# Designing a minibinder against the chaperone NapD

The target was the chaperone NapD from Hyphomicrobium, and the starting design was a 72-residue minibinder.

Target sequence: MRDSDRGAVVHISSAVIRCLPAAVETVRGCIEALGMAEVVHVEGNKLIVIIEGPSSGTVGDCLTQISAYEGVVSAAMVYEQVEPAESAGEEA

Starting design: SEERRLILIAVALLIANLPDDDPFVIDIHELGDNIYKVKVQDENGNEKTYVIKVYLEDDEVDYEILAELDEQ

Here is the predicted structure of the unmutated complex.
Amino acid sequence: MRDSDRGAVVHISSAVIRCLPAAVETVRGCIEALGMAEVVHVEGNKLIVIIEGPSSGTVGDCLTQISAYEGVVSAAMVYEQVEPAESAGEEA
Amino acid sequence: SEERRLILIAVALLIANLPDDDPFVIDIHELGDNIYKVKVQDENGNEKTYVIKVYLEDDEVDYEILAELDEQ
Repeated sequence: MRDSDRGAVVHISSAVIRCLPAAVETVRGCIEALGMAEVVHVEGNKLIVIIEGPSSGTVGDCLTQISAYEGVVSAAMVYEQVEPAESAGEEA
Repeated sequence: SEERRLILIAVALLIANLPDDDPFVIDIHELGDNIYKVKVQDENGNEKTYVIKVYLEDDEVDYEILAELDEQ
């Protein structure tokens, strides 16, 4: 019997990470090593990052960690959405 | 969802091309046909609204600004 459809959720956020020009590639590597964040685009010295986690707190902690990397000028959340885990493609 | 991922990326691209330090999104309204109304606030509290169309080109997200609305 299946009663686990209480709507587990995924928090998905996008963020812009602004770096010193010389640090862009190093910061990209650090972000990609986190396992919950993906660099989806690089625009000059800004990195567009998608972060997924089980809560807003987890996503926020990830941003705080990124903001502490050497060469990062700022790490700012753009927008956060909450989706049911079923429709978020979690099995992939 | 994939659709929500695309709008998140597109809006981040829009924000990354704005000239100020770390503006943020107040609201996103879907207008249909991959067109969205995005309200943005900068760190000084100034608001600006963009109407954008979101595309995929070669598996990359892109956007086009259709209008800029200077409402308060």

All structures and outcomes here were inferred from computer predictions, and none was measured.

The binder laid its first helix across the target's strands. Binder L8, I9, A12, I15 and A16 met a largely nonpolar surface that included target I12, V16, V40, I48, I50, V78 and Y79. Around this patch, binder R4 rested on target Q81 and E83, binder L13 on target H41, and binder N17 on target E43, while binder R5 formed a salt bridge with target E38. The binder's first strand ran alongside, with V25 making a backbone hydrogen bond to target V78 and I28 leaning on target Y79.

Each variant was built from the best design so far and compared with it. All replacements were in the binder.

## 1. N17L + V25I

Bearing N17L + V25I, the binder was predicted to bind with about the same strength. In the first helix, leucine lay against target E43 as asparagine had. In the first strand, I25 kept contact with target Y79 but lost its packing and backbone hydrogen bond with V78. New contacts elsewhere, including binder A12 against target V78, may have compensated. The starting design was retained.

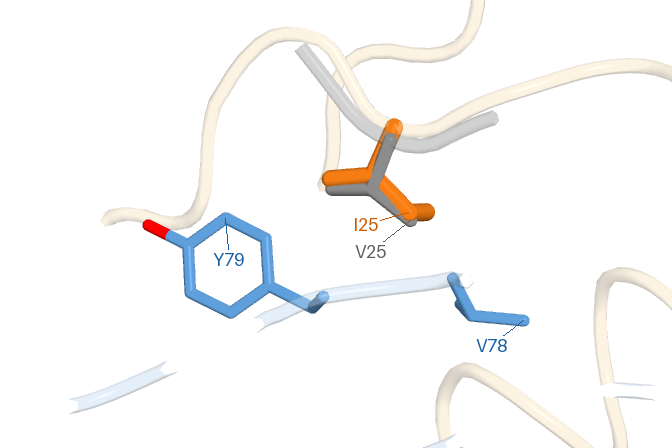
Binder replacement V25I beside target V78 and Y79, with the old side chain gray, the new one orange and target residues blue. Dashes in these pictures mark polar contacts in a single prediction; some don't hold up in repeat predictions, and the text doesn't count them.

## 2. D22Q + I28Y

Predicted affinity after D22Q + I28Y was essentially unchanged. Loop position 22 only grazed the target with either residue. The larger tyrosine at strand position 28 kept target Y79 and reached Q81, hydrogen bonding to it. Extra bonds at an interface edge compete with water, which may be why nothing was gained. The pair was dropped.

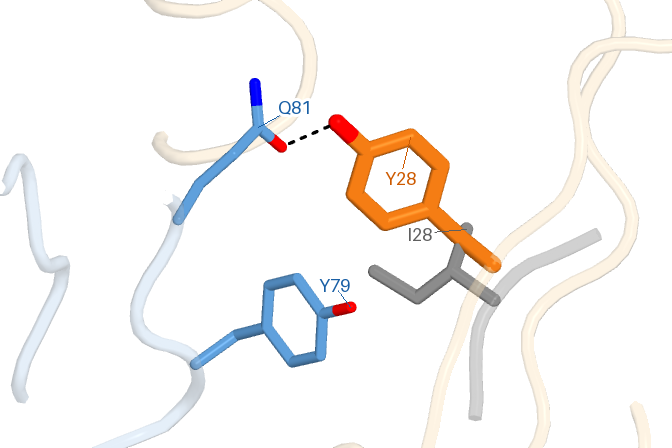
Binder replacement I28Y with target Y79 and Q81.

## 3. V11N + L13R

If V11N + L13R were made, binding would probably stay much the same. Helix position 11 remained at the fringe of target V78. Arginine at 13 kept leucine's packing on target H41, adding a hydrogen bond to it and a salt bridge to E43. That chemistry looked suitable, but a cost from asparagine, a poor helix former, could have masked a benefit. The starting design stayed.

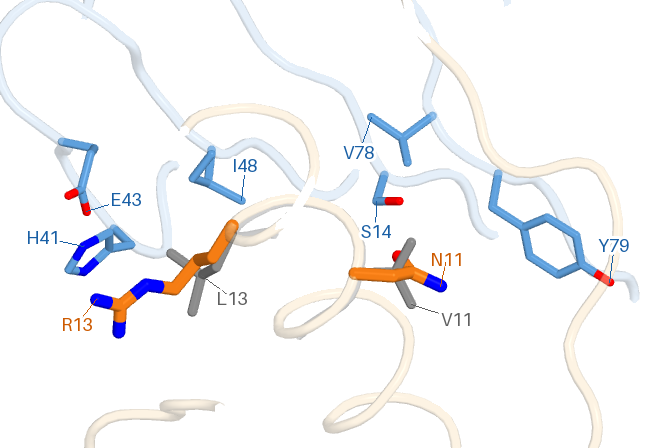
Binder replacements L13R and V11N near target H41, E43, V78 and Y79.

## 4. S1A + I15E

Following S1A + I15E, predicted binding was reduced. At the binder's N-terminus, alanine lost the backbone hydrogen bond that serine had made to target E83. Glutamate at helix position 15 still touched target V78, but put a charge against a nonpolar side chain. Either change could explain the decline, and neither was kept.

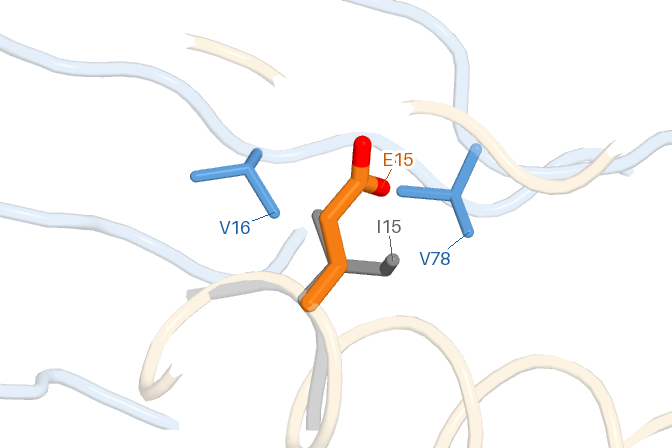
Binder replacement I15E with target V16 and V78.

## 5. I15L + I28V

With I15L + I28V, the binder was expected to hold the target about as strongly as before. Both replacements conserved nonpolar character and the existing contacts, position 15 with target V78 and position 28 with target Y79. These sites apparently tolerated modest changes of shape. The starting design remained in place.

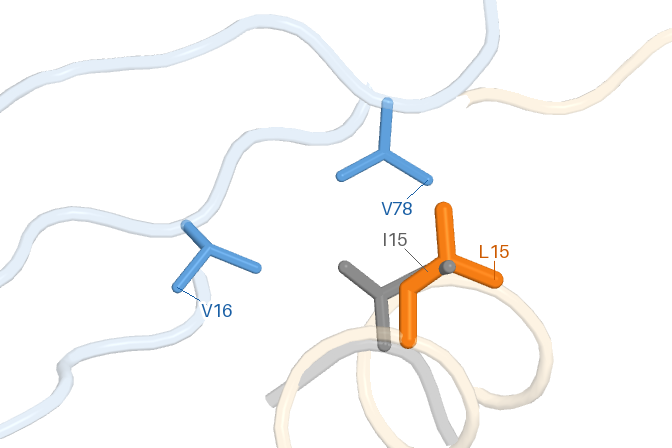
Binder replacement I15L next to target V16 and V78.

## 6. R4K + I26L

Modelled affinity after R4K + I26L was about the same. Lysine, early in the helix, lay on target Q81 and E83 as arginine had, and added a salt bridge to E83. Strand position 26 lost its faint contact with target Y79. Exposed salt bridges often contribute little, which could account for the result. The variant was set aside.

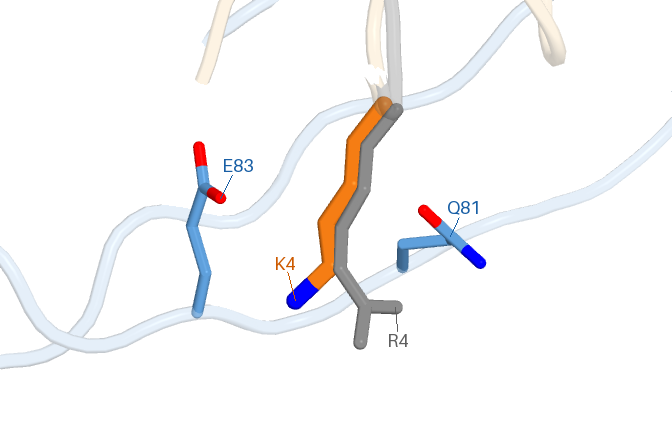
Binder replacement R4K with target Q81 and E83.

## 7. V11L + F24V

Were V11L + F24V introduced, binding would probably be little affected. The longer leucine at 11 reached target Y79, whereas valine had only brushed V78. At strand position 24, valine gave up phenylalanine's light contact with target M77 and V78. A small gain and a small loss may have cancelled, and neither replacement went forward.

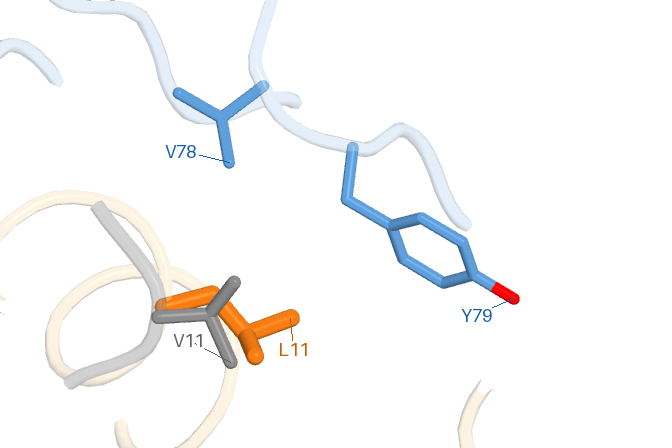
Binder replacement V11L with target V78 and Y79.

## 8. R4T + L13R

Following R4T + L13R, computed binding was enhanced. The compact threonine kept target Q81 and E83, hydrogen bonded to E83 and also packed against target I12, a fitting use of its hydroxyl and methyl groups. Arginine at 13 again hydrogen bonded to target H41, and binder N17 gained a bond to target E43.

L13R had brought no net gain in variant 3, but its partner differed there, so the credit could not be divided. Both replacements were carried forward as the best design so far.

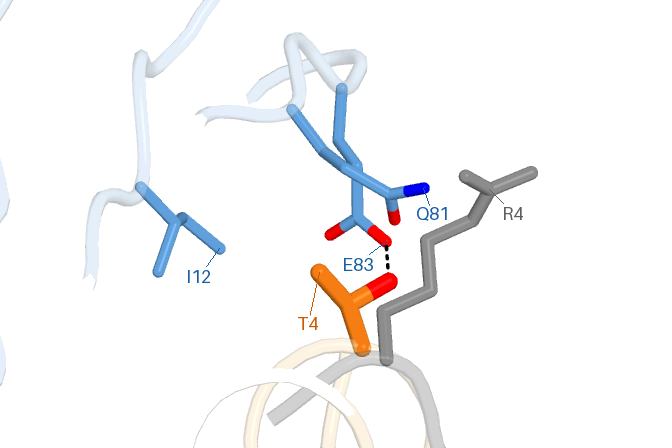
Binder replacement R4T with target I12, Q81 and E83.

## 9. L8Q + I9F

Bearing L8Q + I9F, the binder was predicted to bind with similar strength. Glutamine kept the helix's packing on target I12, S13 and Y79, and hydrogen bonded to the backbone of I12, S14 and Y79 and to the side chains of S14 and Q81. Phenylalanine at 9 kept target V40 but traded I50 for H41. The new bonds may only have repaid the cost of burying a polar group. The pair was not adopted.

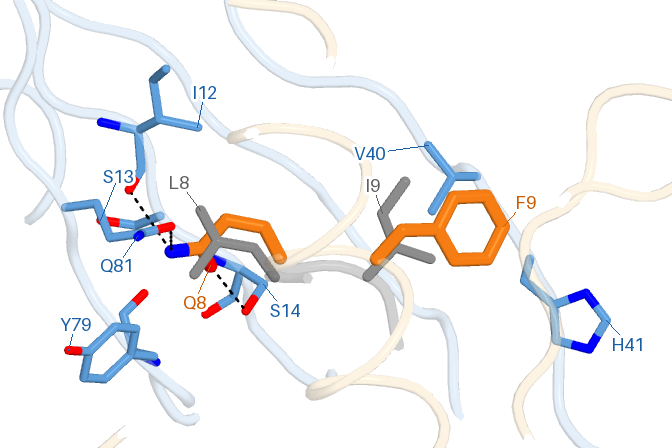
Binder replacements L8Q and I9F among target I12, S14, V40, H41, Y79 and Q81.

## 10. D22L + E60Q

Predicted affinity after D22L + E60Q hardly moved. Loop position 22 had no lasting target contact before or after, and position 60, in the fourth strand, lost only a glancing contact with target H41. Both probably lay too far out to matter much, and neither replacement was retained.

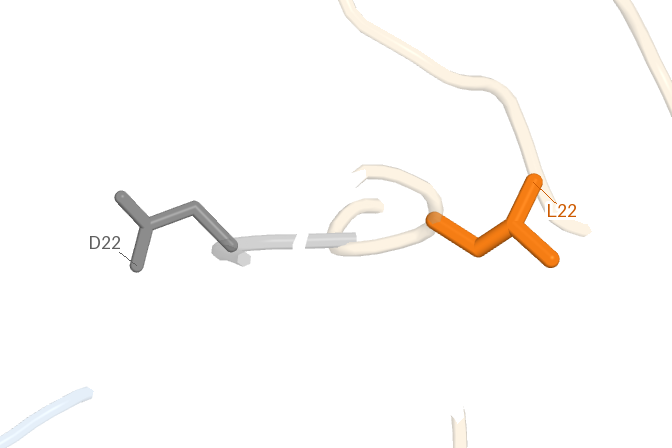
Binder replacement D22L, with the earlier binder overlaid on the new pose and no target residue near enough to draw.

## 11. I15V + I28S

If I15V + I28S were made, binding would probably be improved. Valine at 15 preserved the contact with target V78. Serine at 28 still touched target Y79 and now hydrogen bonded to it through both backbone and side chain. Binder V11 also settled on target Y79, and binder F24 on target V78.

The smaller side chains may have let helix and strand sit closer to the target, although neither was tested alone. This variant became the best design so far.

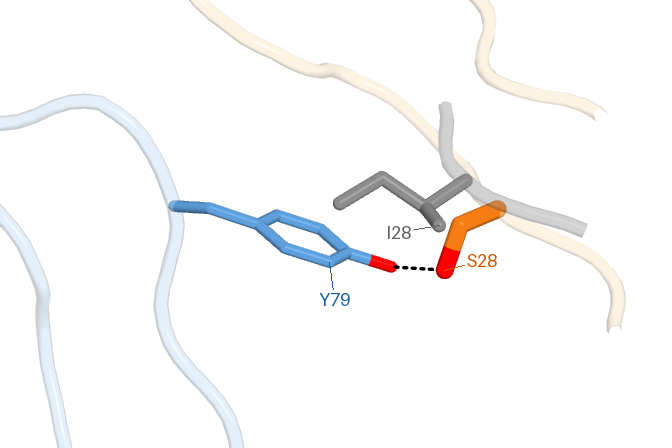
Binder replacement I28S with target Y79.

## 12. S1T + F24T

Following S1T + F24T, predicted binding fell sharply. Threonine at 1 kept serine's hydrogen bonds to target E83 and added packing, while threonine at 24 largely lost phenylalanine's contact with target V78. That loss was the likelier cause, though unproven. Variant 7 had tolerated F24V, but valine is nonpolar and F24 had then scarcely touched the target. The variant was discarded.

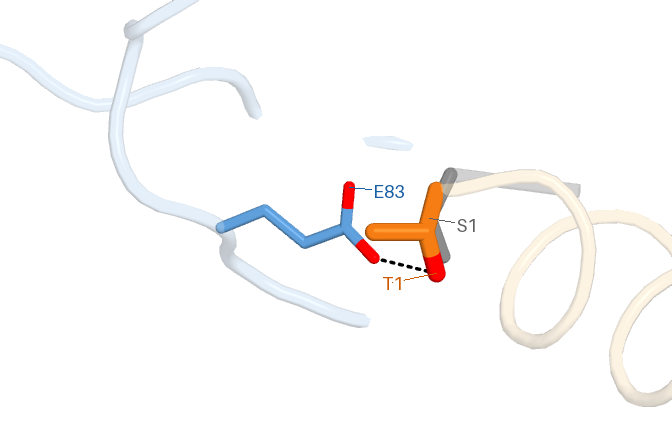
Binder replacement S1T with target E83.

## 13. R5A + L8I

Carrying R5A + L8I, the binder was expected to bind far less strongly. Alanine at helix position 5 removed the salt bridge to target E38. Isoleucine at 8 kept most of leucine's neighbours, but shifted from target E80 to S14. Binder V11 and F24 lost their packing, and binder S28 its backbone bond to target Y79, suggesting a wider disturbance of the fit. Neither replacement was kept.

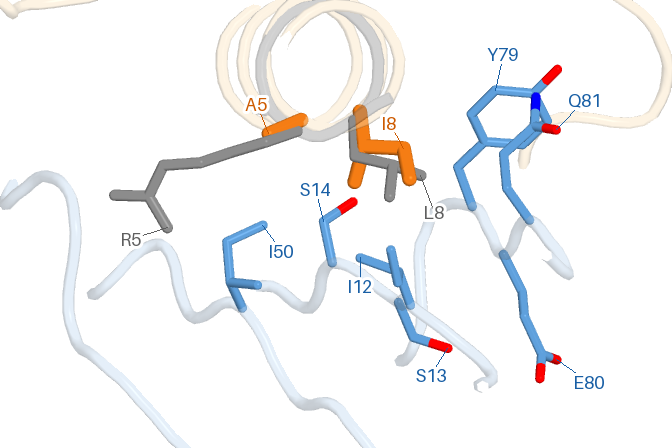
Binder replacements L8I and R5A, with target I12, S14, I50, Y79, E80 and Q81.

## 14. L8I + R13P

Computed affinity after L8I + R13P was greatly reduced. Position 8 left target I12, E80 and Q81, touching S14, I50 and Y79. Proline at 13 lost the hydrogen bond to target H41 and, lacking a backbone NH, probably strained the helix. Binder T4 also came away from target Q81 and E83.

Isoleucine branches close to the backbone and may fit position 8 poorly, but both variants containing it had another plausible cause of decline. This pair was also dropped.

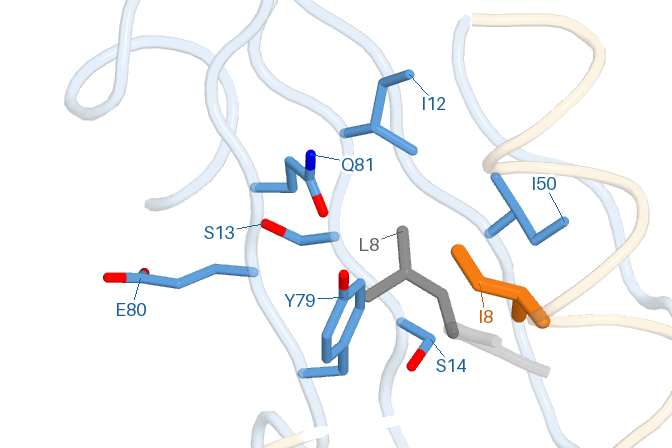
Binder replacement L8I among target I12, S14, I50, Y79, E80 and Q81.

## 15. V11I + I26L

If V11I + I26L were made, binding would probably be compromised. Isoleucine at 11 lay on target Y79 as valine had, while position 26 lost its faint touch there, and binder F24 slipped off target V78. I26L had been tolerated in variant 6, on an earlier design, and these small contact changes did not clearly explain the result. The best design so far stood.

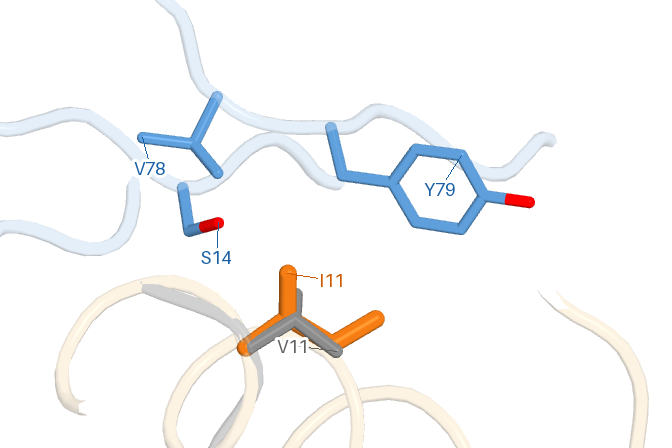
Binder replacement V11I with target S14, V78 and Y79.

## 16. R13N + S28V

Following R13N + S28V, modelled binding was weakened. The shorter asparagine left target H41 and touched I48 instead. Valine at 28, which has no hydroxyl, kept the packing on target Y79 but lost the hydrogen bonds, and binder N17 lost its bond to target E43. The result suggested that these polar contacts mattered collectively. Binder R13 and S28 were retained.

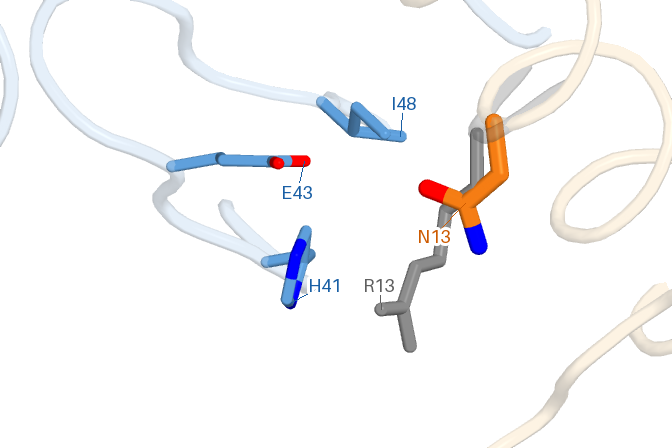
Binder replacement R13N with target H41, E43 and I48.

## 17. E2R + P23S

Bearing E2R + P23S, the binder was predicted to bind more strongly. Neither original residue had made lasting contact. Arginine, at the start of the helix, reached A92 in the target's C-terminal tail, while serine in the loop just brushed target V78.

Swapping a negative charge for a positive one may have suited the acidic tail, although no salt bridge appeared, and losing proline may have relaxed the loop. Both were carried forward as the best design so far.

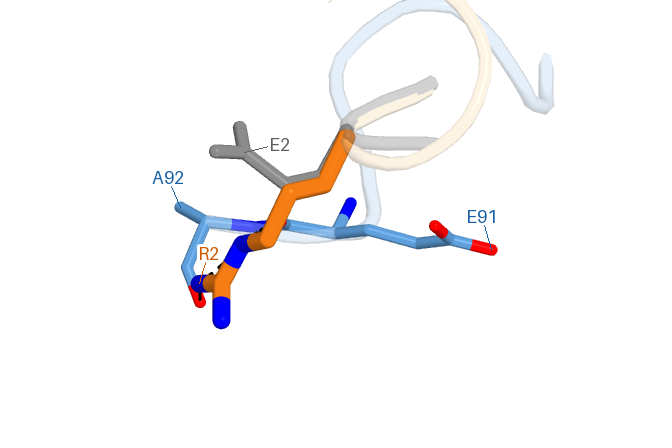
Binder replacement E2R with target E91 and A92.

## 18. D21P + D70P

Predicted affinity after D21P + D70P was about unchanged. Proline at loop position 21 packed on target R18, which aspartate had only grazed in this design. Position 70, near the binder's C-terminus, stayed clear of the target. These peripheral sites seemed to tolerate proline, but the pair was not adopted.

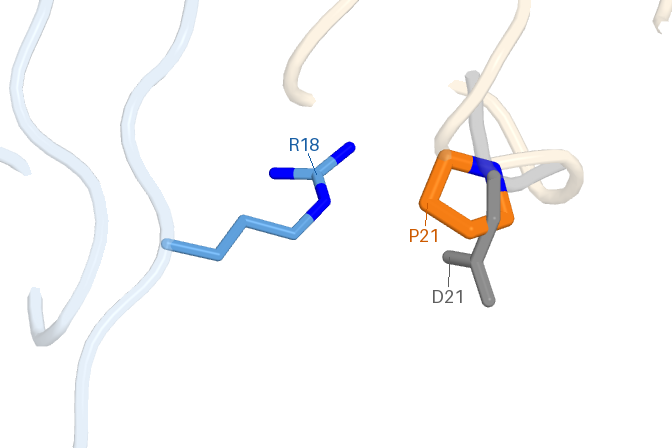
Binder replacement D21P with target R18.

## 19. R2K + E3Q

Were R2K + E3Q introduced, binding would probably remain much as it was. Lysine kept the positive charge and lay against target E91 instead of A92, while glutamine at 3 made only a passing contact with A92. The tail seemed to accept either basic residue. The best design so far was unchanged.

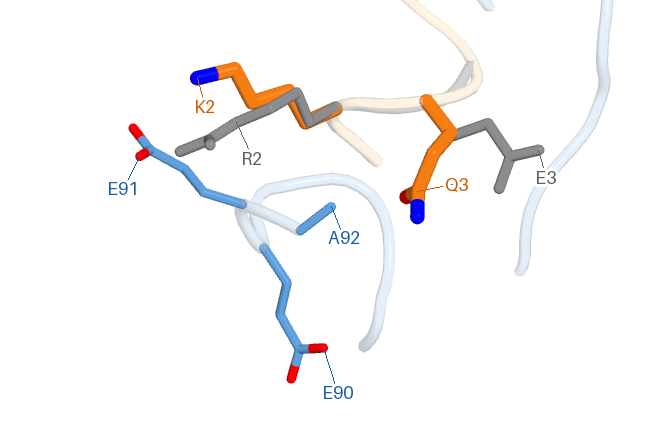
Binder replacements R2K and E3Q with target E90, E91 and A92.

## The resulting design

The overall best was variant 17, which combined E2R + R4T + L13R + I15V + P23S + I28S. It was predicted to bind far better than the starting design, with a confidently modelled interface.

Final design: SRETRLILIAVARLVANLPDDDSFVIDSHELGDNIYKVKVQDENGNEKTYVIKVYLEDDEVDYEILAELDEQ

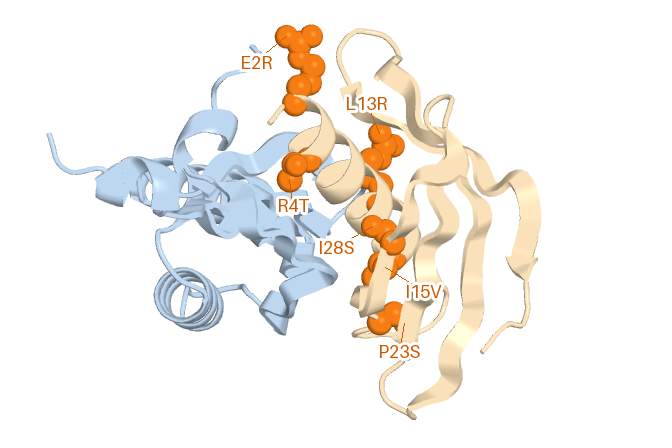
The final complex, with the target pale blue, the binder pale orange and side chains that differ from the start as orange spheres.

## What this target wants from a binder

The predictions favored a helix with a nonpolar face, flanked by a strand and edged with polar contacts. Because replacements came in pairs, preferences at single positions remain inferences.

In the helix, the favored arrangement put binder L8 against target I12 and Y79, binder I9 against target V40 and I50, and binder A12 and A16 against target I48 and V16, respectively. Valines at binder positions 11 and 15 covered target Y79 and V78. In the strand, binder F24 packed on target V78, binder V25 paired with that residue's backbone, and a small serine at 28 hydrogen bonded to target Y79.

At the edges, the predictions favored hydroxyl-bearing binder S1 and T4 beside target E83, binder R5 opposite target E38, and binder R13 and N17 bonding to target H41 and E43. Arginine or lysine at binder position 2 suited the acidic tail, while positions 21, 22 and 70 appeared permissive.

The models argued against variants that put charge at binder position 15, proline within the helix, isoleucine at 8 or threonine at 24, or that stripped the polar contacts from positions 5, 13 and 28. Extra hydrogen bonds or salt bridges did not reliably improve predicted binding.